A binder to this GIY-YIG nuclease family protein from Acinetobacter faces a surface of mixed chemistry. Greasy side chains on the target's helices lie among charged and polar groups, so the binder must cover the former without burying the latter unpartnered. All structures and outcomes here were computed, and every shift in binding is a prediction rather than a measurement.

Target sequence: MAFYTVTYDLNKKKDYAKFQEGIVKVSSNRYVKCTLSQYVIQSSLTATQIRMALHGFADNDDSILVLKLDIREWSYVNLPETVPNWLQKATNVGN

Starting binder, a minibinder of 86 residues: MKKSSKKKARKVGREIAKEMKKAKKETKNPEIIFGKFMQFFSPEDALELMEIFFFMLDKYMKETKSEEEALIKLVDFIIKELEELQ

Folding the sequences together gives this model.
């Protein structure tokens, strides 16, 4: 299992709900939505595999970037409370 | 063992194959077609299936030396298996 950020830009249909279905599936519900255009997820898939799977939940010309993360150091401002809560839980071994 | 559960699985498989074939007529992008397949599964099942199918994709990558051709082969394999459920 590894952590990734997924950044995206949906151009035509902008079907954010369908894209979120993809996020849920590639992560088996291990995700948090950070901004309008960014998720952090945990997955057993590689970055390439995540990108390939997510493209199927987007339009052909949509942009998707997947980067592998080390989430043990992070900082935030003006994000939903779910974000720091999720990140803290993911970094705590005894949680 | 429930015979009705097997019959339901075959019906769902035929429905999935129908949607994938429809998508093949509408787009040349195999990633979109694969996404249609994945939309039928729960998050828990979908990840496990993706791991299996991406293992197969690696094998097709060695044969074709092309990510796109390998994914087309995978999509065709999935459709064939769904149609051949007994």
């Amino acid at each position: 299992m590894a952590f990734y950020t997924v950044t995206y830009d949906l151009n035509k249909k902008k079907d954010y709900a369908k894209f979120q279905e993809g996020i849920v599936k590639v992560s088996s519900n291990r995700y948090v939505k950070c901004t309008l255009s960014q998720y952090v997820i945990q997955s057993s898939l590689t970055a390439t595999q995540i990108r390939m799977a997510l493209h199927g939940f987007a339009d052909n010309d949509d942009s998707i970037l997947v980067l592998k993360l080390d989430i043990r150091e992070w900082s935030y401002v003006n994000l939903p409370e779910t974000v720091p809560n999720w990140l803290q839980k993911a970094t705590n071994v005894g949680n | 063992m429930k015979k009705s559960s097997k019959k339901k699985a075959r019906k769902v498989g035929r429905e999935i194959a129908k949607e994938m074939k429809k998508a093949k007529k509408e787009t040349k992008n195999p990633e979109i077609i694969f996404g249609k397949f994945m939309q039928f599964f729960s998050p828990e099942d979908a990840l496990e299936l993706m791991e299996i199918f991406f293992f197969m994709l690696d094998k097709y990558m060695k044969e074709t030396k092309s990510e796109e051709e390998a994914l087309i082969k995978l999509v065709d394999f999935i459709i064939k298996e769904l149609e051949e459920l007994q």

Every change was made to the binder, and each variant was compared with the best design so far, the incumbent.

## Trial 1: E31Y

In the binder's second helix, E31 formed a salt bridge with target R51, hydrogen bonded to H55 and lay against M52 and H55. Replacing it with tyrosine greatly improved predicted binding, and the variant became the incumbent.

Y31 gave up the salt bridge and hydrogen bond but still rested on target M52 and H55. An aromatic ring probably covers methionine and histidine better than a carboxylate, which is costly to strip of water. Nearby contacts shifted too, with binder I32 moving from target H55 to G56.

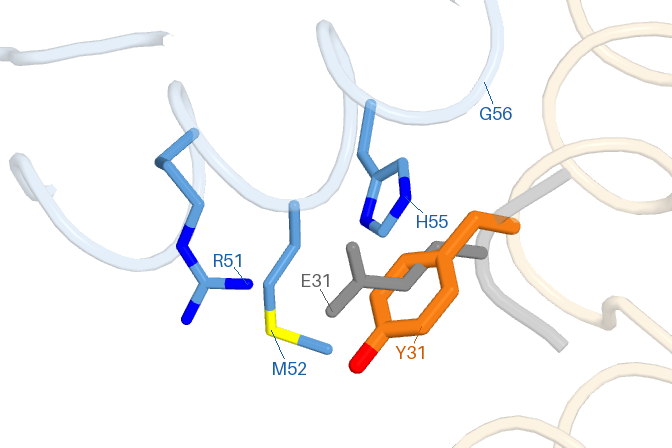
E31Y beside target R51, M52, H55 and G56, with the old side chain gray, the new one orange and target residues blue. Only one of the repeated predictions is pictured each time, with dashes for its possible hydrogen bonds; the text goes by what most predictions agree on, which may be fewer bonds.

## Trial 2: P43G, L47F and E67D

In the third helix, binder P43 touched target V24 and S28, and L47 touched S28 and L45. In the fourth, E67 paired with target R51 and contacted M52. The triple variant was a poorer predicted binder and was set aside.

G43 only grazed the target, while F47 left target L45 for V26 and S27, keeping S28. D67 retained the salt bridge. Losing the proline ring or enlarging the leucine could each have loosened the fit, but their effects were not separated.

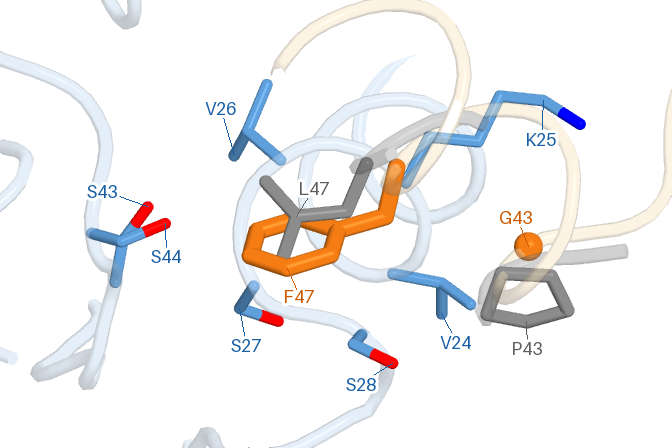
L47F and P43G with target V24 to S28, S43 and S44.

## Trial 3: S42T, F54M and L57H

Binder S42, in a loop, brushed target K25. In the third helix, F54 lay on target L45, Q49 and A53, and L57 on M52. Predicted binding was essentially unchanged, and the incumbent stayed.

T42 made no lasting contact, M54 settled on target Q49 and M52, and H57 kept to M52. Methionine may be large and nonpolar enough to stand in for phenylalanine, although gains and losses could have cancelled.

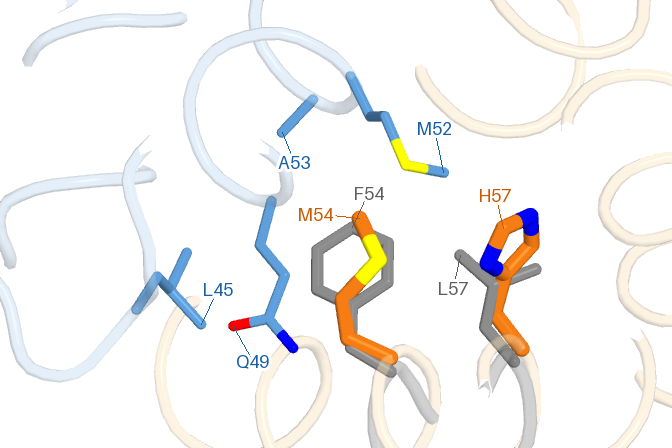
F54M and L57H with target L45, Q49, M52 and A53.

## Trial 4: I32K

Binder I32, in the second helix, rested against target G56. With lysine there, predicted binding stayed about level, and the change was not kept.

K32 formed a salt bridge with target D59 and a hydrogen bond to the backbone of A58, but it also approached the positive K18. Repulsion and the lost nonpolar contact may have offset the new bonds.

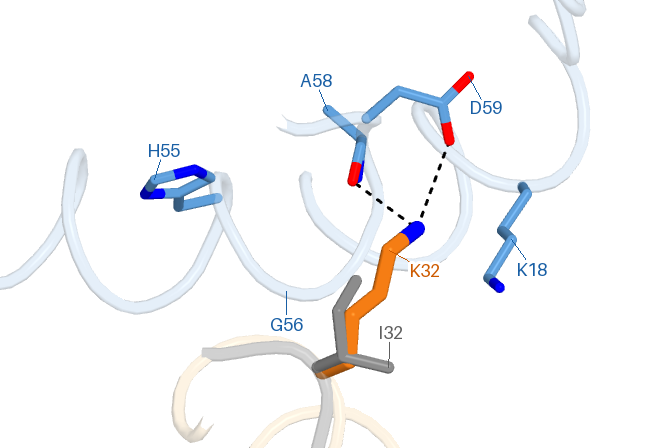
I32K with target K18, H55, G56, A58 and D59.

## Trial 5: F54D

Aspartate replaced binder F54, whose ring covered target L45, Q49 and A53. Predicted binding was sharply reduced, and the variant was dropped.

It had no reliably modelled position on the target, so no new contacts could be assigned. A short, charged side chain would presumably leave this largely nonpolar patch uncovered or bury an unpaired charge against it. The earlier tolerance of methionine fits a need for hydrophobic bulk.

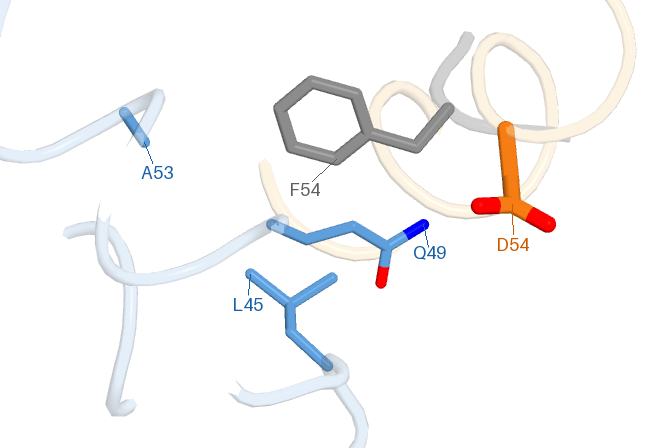
F54D with target L45, Q49 and A53.

## Trial 6: L47M

Binder L47, which lay against target S28 and L45, became methionine. The result was a poorer predicted binder, so leucine remained.

M47 held on to target L45 but exchanged S28 for V26 and S27. Elsewhere, binder I32 lost target G56, and F54 lost A53. Both side chains are hydrophobic, so shape was the likely issue: branched leucine may seat the helix better than a longer, more flexible chain.

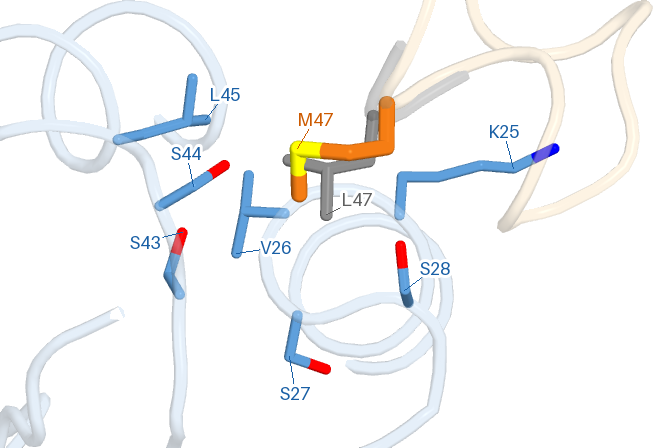
L47M with target K25 to S28 and S43 to L45.

## Trial 7: I32Q, Q39R and E51Q

Binder I32 touched target G56, and Q39, further along the second helix, touched F57. In the third helix, E51 hydrogen bonded to target S44. Together the changes left predicted binding much as it was, and none was carried forward.

Q32 bonded to the backbone of target A58. R39 kept F57 and gained a salt bridge with E21, but came near K18, again mixing attraction with repulsion. Q51 preserved the bond to target S44, suggesting that this interaction did not require a charge.

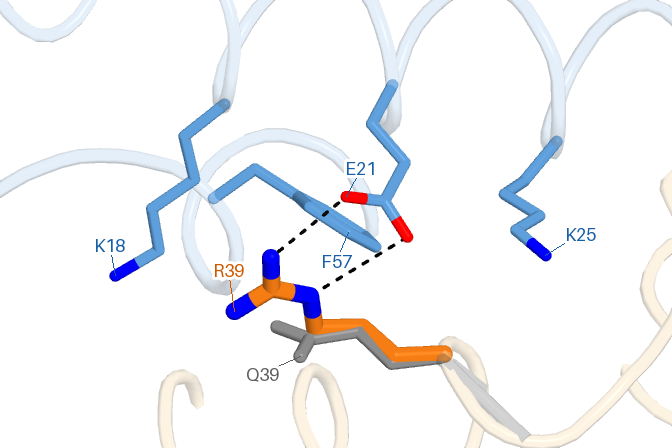
Q39R with target K18, E21, K25 and F57.

## Trial 8: A46K

The methyl group of binder A46, in the third helix, sat against target K25. Lysine at this position made a far poorer predicted binder, and the incumbent stood.

The complex could no longer be modelled with confidence. A long side chain probably lacked room where alanine had fitted, and it would also bring a positive charge toward target K25.

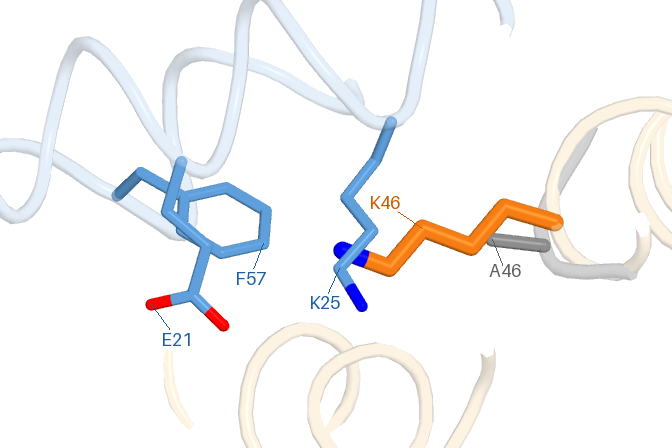
A46K laid onto the incumbent's pose, with target E21, K25 and F57.

## Trial 9: A46V, L47Q and E67V

Binder A46 contacted target K25, L47 contacted S28 and L45, and E67 bridged to R51 while touching M52. Predicted binding was severely reduced, and all three changes were discarded.

No dependable binding arrangement emerged. Valine could have crowded position 46, glutamine put a polar group where leucine had met a nonpolar partner, and V67 could form no salt bridge. Any or all might have contributed.

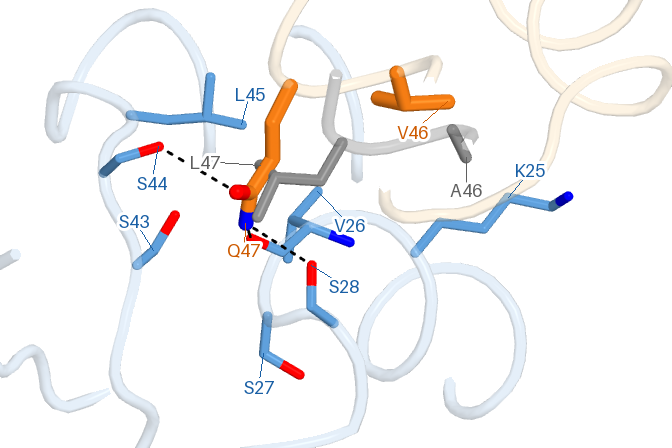
L47Q and A46V with target K25 to S28 and S43 to L45.

## Trial 10: I32K, M38L and F53A

In the second helix, binder I32 lay on target G56, while M38 only skimmed K25 and F57. Binder F53, in the third helix, had no persistent target contact. This combination improved predicted binding and became the incumbent.

K32 again bonded to target D59 and the A58 backbone, with K18 close by. L38 rested against target F57, a natural partner for leucine. Binder A53 stayed clear of the target, while its neighbor F54 shifted from target A53 to M52. Since I32K alone had been neutral, the gain probably involved M38L, F53A or an interplay among the three.

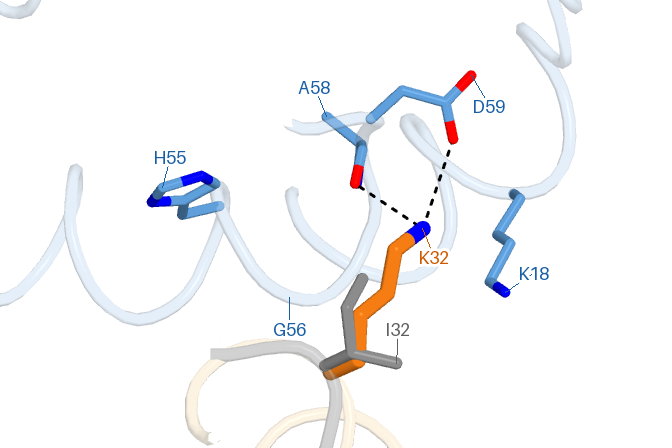
I32K with target K18, H55, G56, A58 and D59.

## Trial 11: E51L

Leucine replaced binder E51, the hydrogen-bonding partner of target S44. The variant was a much poorer predicted binder and was not retained.

L51 lay against target S44 and L45 but could not bond to the serine. Nonpolar contact apparently did not repay the loss, a reading consistent with the earlier tolerance of glutamine.

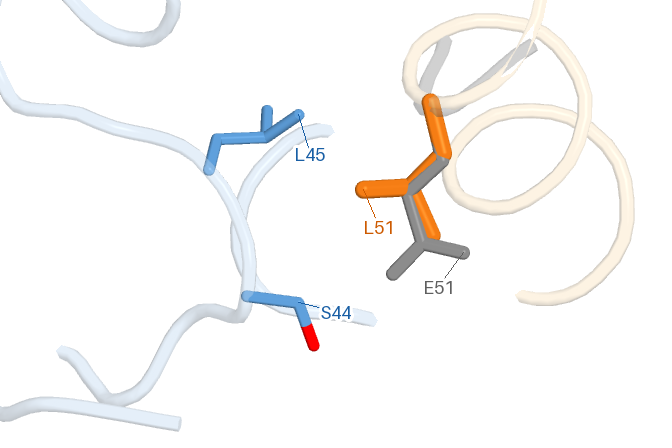
E51L with target S44 and L45.

## Trial 12: K32R, S42R and L71K

Binder K32 engaged target A58 and D59 near K18, S42 grazed K25, and L71, in the fourth helix, lay on M52. Predicted binding was greatly reduced, leaving the incumbent in place.

The variant's placement was too uncertain to yield contacts. R42 may have been repelled by target K25, and K71 would have set a charge against the greasy M52. K32R conserved charge, but its separate effect was unknown.

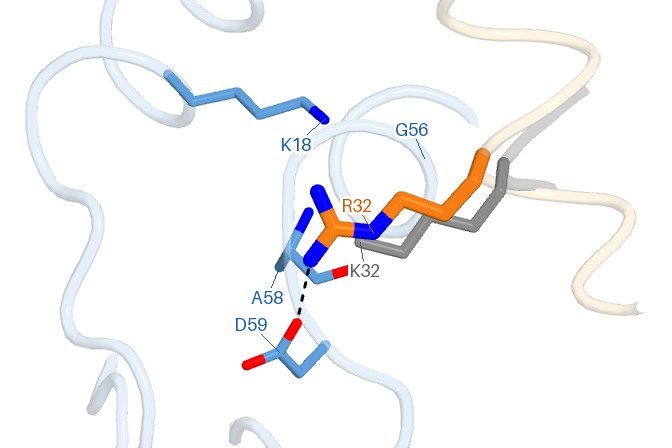
K32R with target K18, G56, A58 and D59.

## Trial 13: N29H, Y31E and A46P

Binder N29, in a loop, hydrogen bonded to target N60. Y31 covered target M52 and H55, and A46 touched K25. The three changes gave a far poorer predicted binder and were abandoned.

H29 kept the bond to target N60. E31 touched only H55, and P46 had no stable contact. Binder L47 also lost target S28 and L45, and M50 lost K25, as might happen if proline distorted their helix. Removing the tyrosine that helped in trial 1 probably cost something as well.

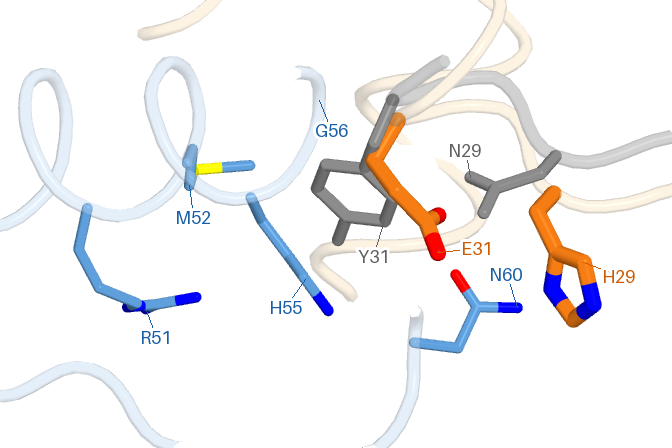
Y31E and N29H with target R51, M52, H55, G56 and N60.

## Trial 14: E51M

Binder E51, still bonded to target S44, was changed to methionine. Predicted binding was reduced by a wide margin, and glutamate stayed.

M51 made only glancing contact with target S44 and L45. Two differently shaped nonpolar residues had now fared badly here, whereas the glutamine variant had held level. The hydrogen bond was the simplest explanation.

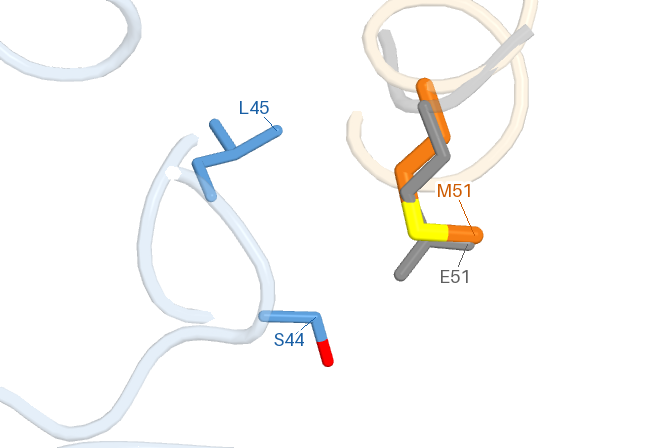
E51M with target S44 and L45.

## Trial 15: L47F, L57M and E67D

Binder L47 touched target S28 and L45, L57 touched M52, and E67 contacted both R51 and M52. Predicted binding was reduced, and the incumbent was retained.

M57 and D67 kept their predecessors' partners. F47 added target V26 and S27, but binder P43 lost target S28, and F54 lost L45. The larger ring may have displaced its neighbors, echoing L47M. However, E67D accompanied L47F both times it was tried, so the shorter acid could have shared responsibility.

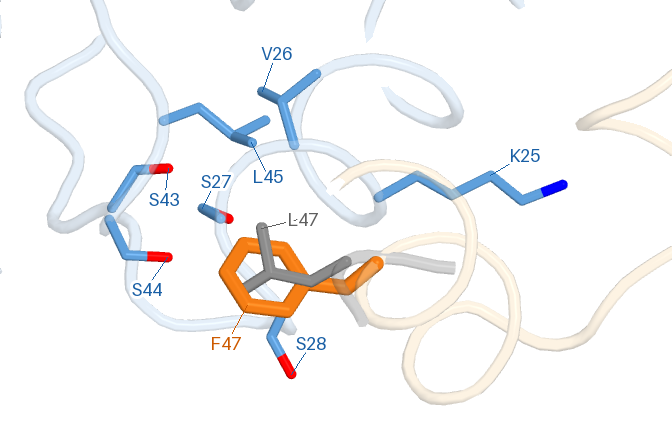
L47F with target K25 to S28 and S43 to L45.

## Trial 16: Q39S, D45N and M56I

Binder Q39 lay against target F57, while D45 and M56, both in the third helix, made no sustained target contact. The variant was a better predicted binder and took over as the incumbent.

S39 only brushed target E21 and K25, and N45 and I56 remained out of steady contact. The contacts did not explain the gain, which could not be credited to any single change.

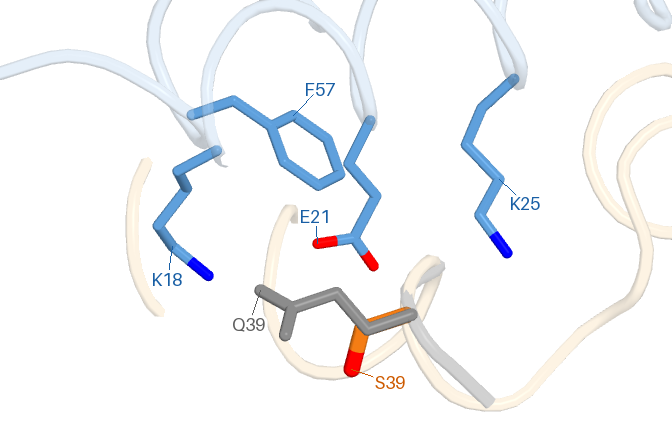
Q39S with target K18, E21, K25 and F57.

## Trial 17: L71M

Methionine replaced binder L71, which rested on target M52. There was no appreciable change in predicted binding, and leucine was kept.

M71 made only faint contact with target M52, suggesting that close packing from this position contributed little.

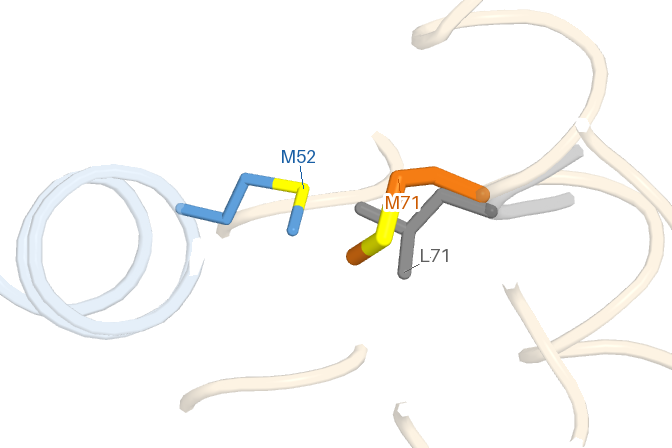
L71M with target M52.

## The resulting design

The best design came from trial 16 and carried E31Y, I32K, M38L, Q39S, D45N, F53A and M56I. It was a far better predicted binder than the start, with a confidently modelled interface.

Final sequence: MKKSSKKKARKVGREIAKEMKKAKKETKNPYKIFGKFLSFFSPENALELMEIAFFILDKYMKETKSEEEALIKLVDFIIKELEELQ

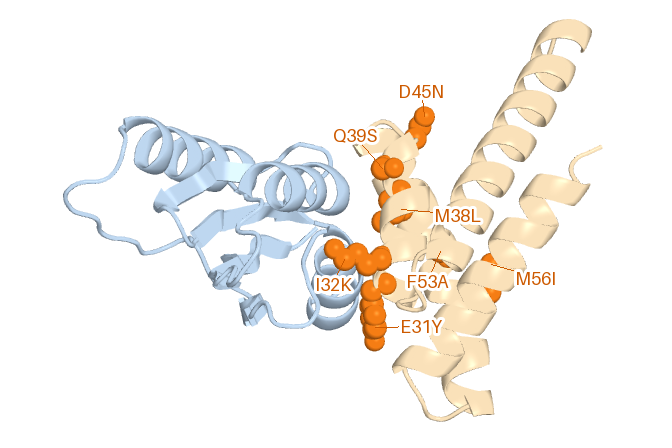
The final complex, with the target pale blue, the binder pale orange and side chains that differ from the start as orange spheres.

## What this target wants

The predictions favor nonpolar cover of the target's helical face. Target M52 was surrounded by binder Y31, F54, L57, E67 and L71. The clearest gain came from an aromatic ring at binder position 31, against target M52 and H55. Position 54 appears to need hydrophobic bulk, position 47 favored leucine beside target S28 and L45, and position 46 favored the small alanine against target K25. Binder L38, P43 and M50 completed the packing, although their individual contributions were not isolated.

Among polar contacts, the predictions most clearly favor a hydrogen-bonding side chain at binder position 51 for target S44, with glutamate retained and glutamine apparently tolerated. Binder K32 and E67 paired with target D59 and R51, but a new salt bridge near target K18 brought no evident gain by itself. The predictions argue against aspartate at binder position 54, lysine at 46 and nonpolar residues at 51. More tentatively, they discourage valine or proline at 46 and longer side chains at 47.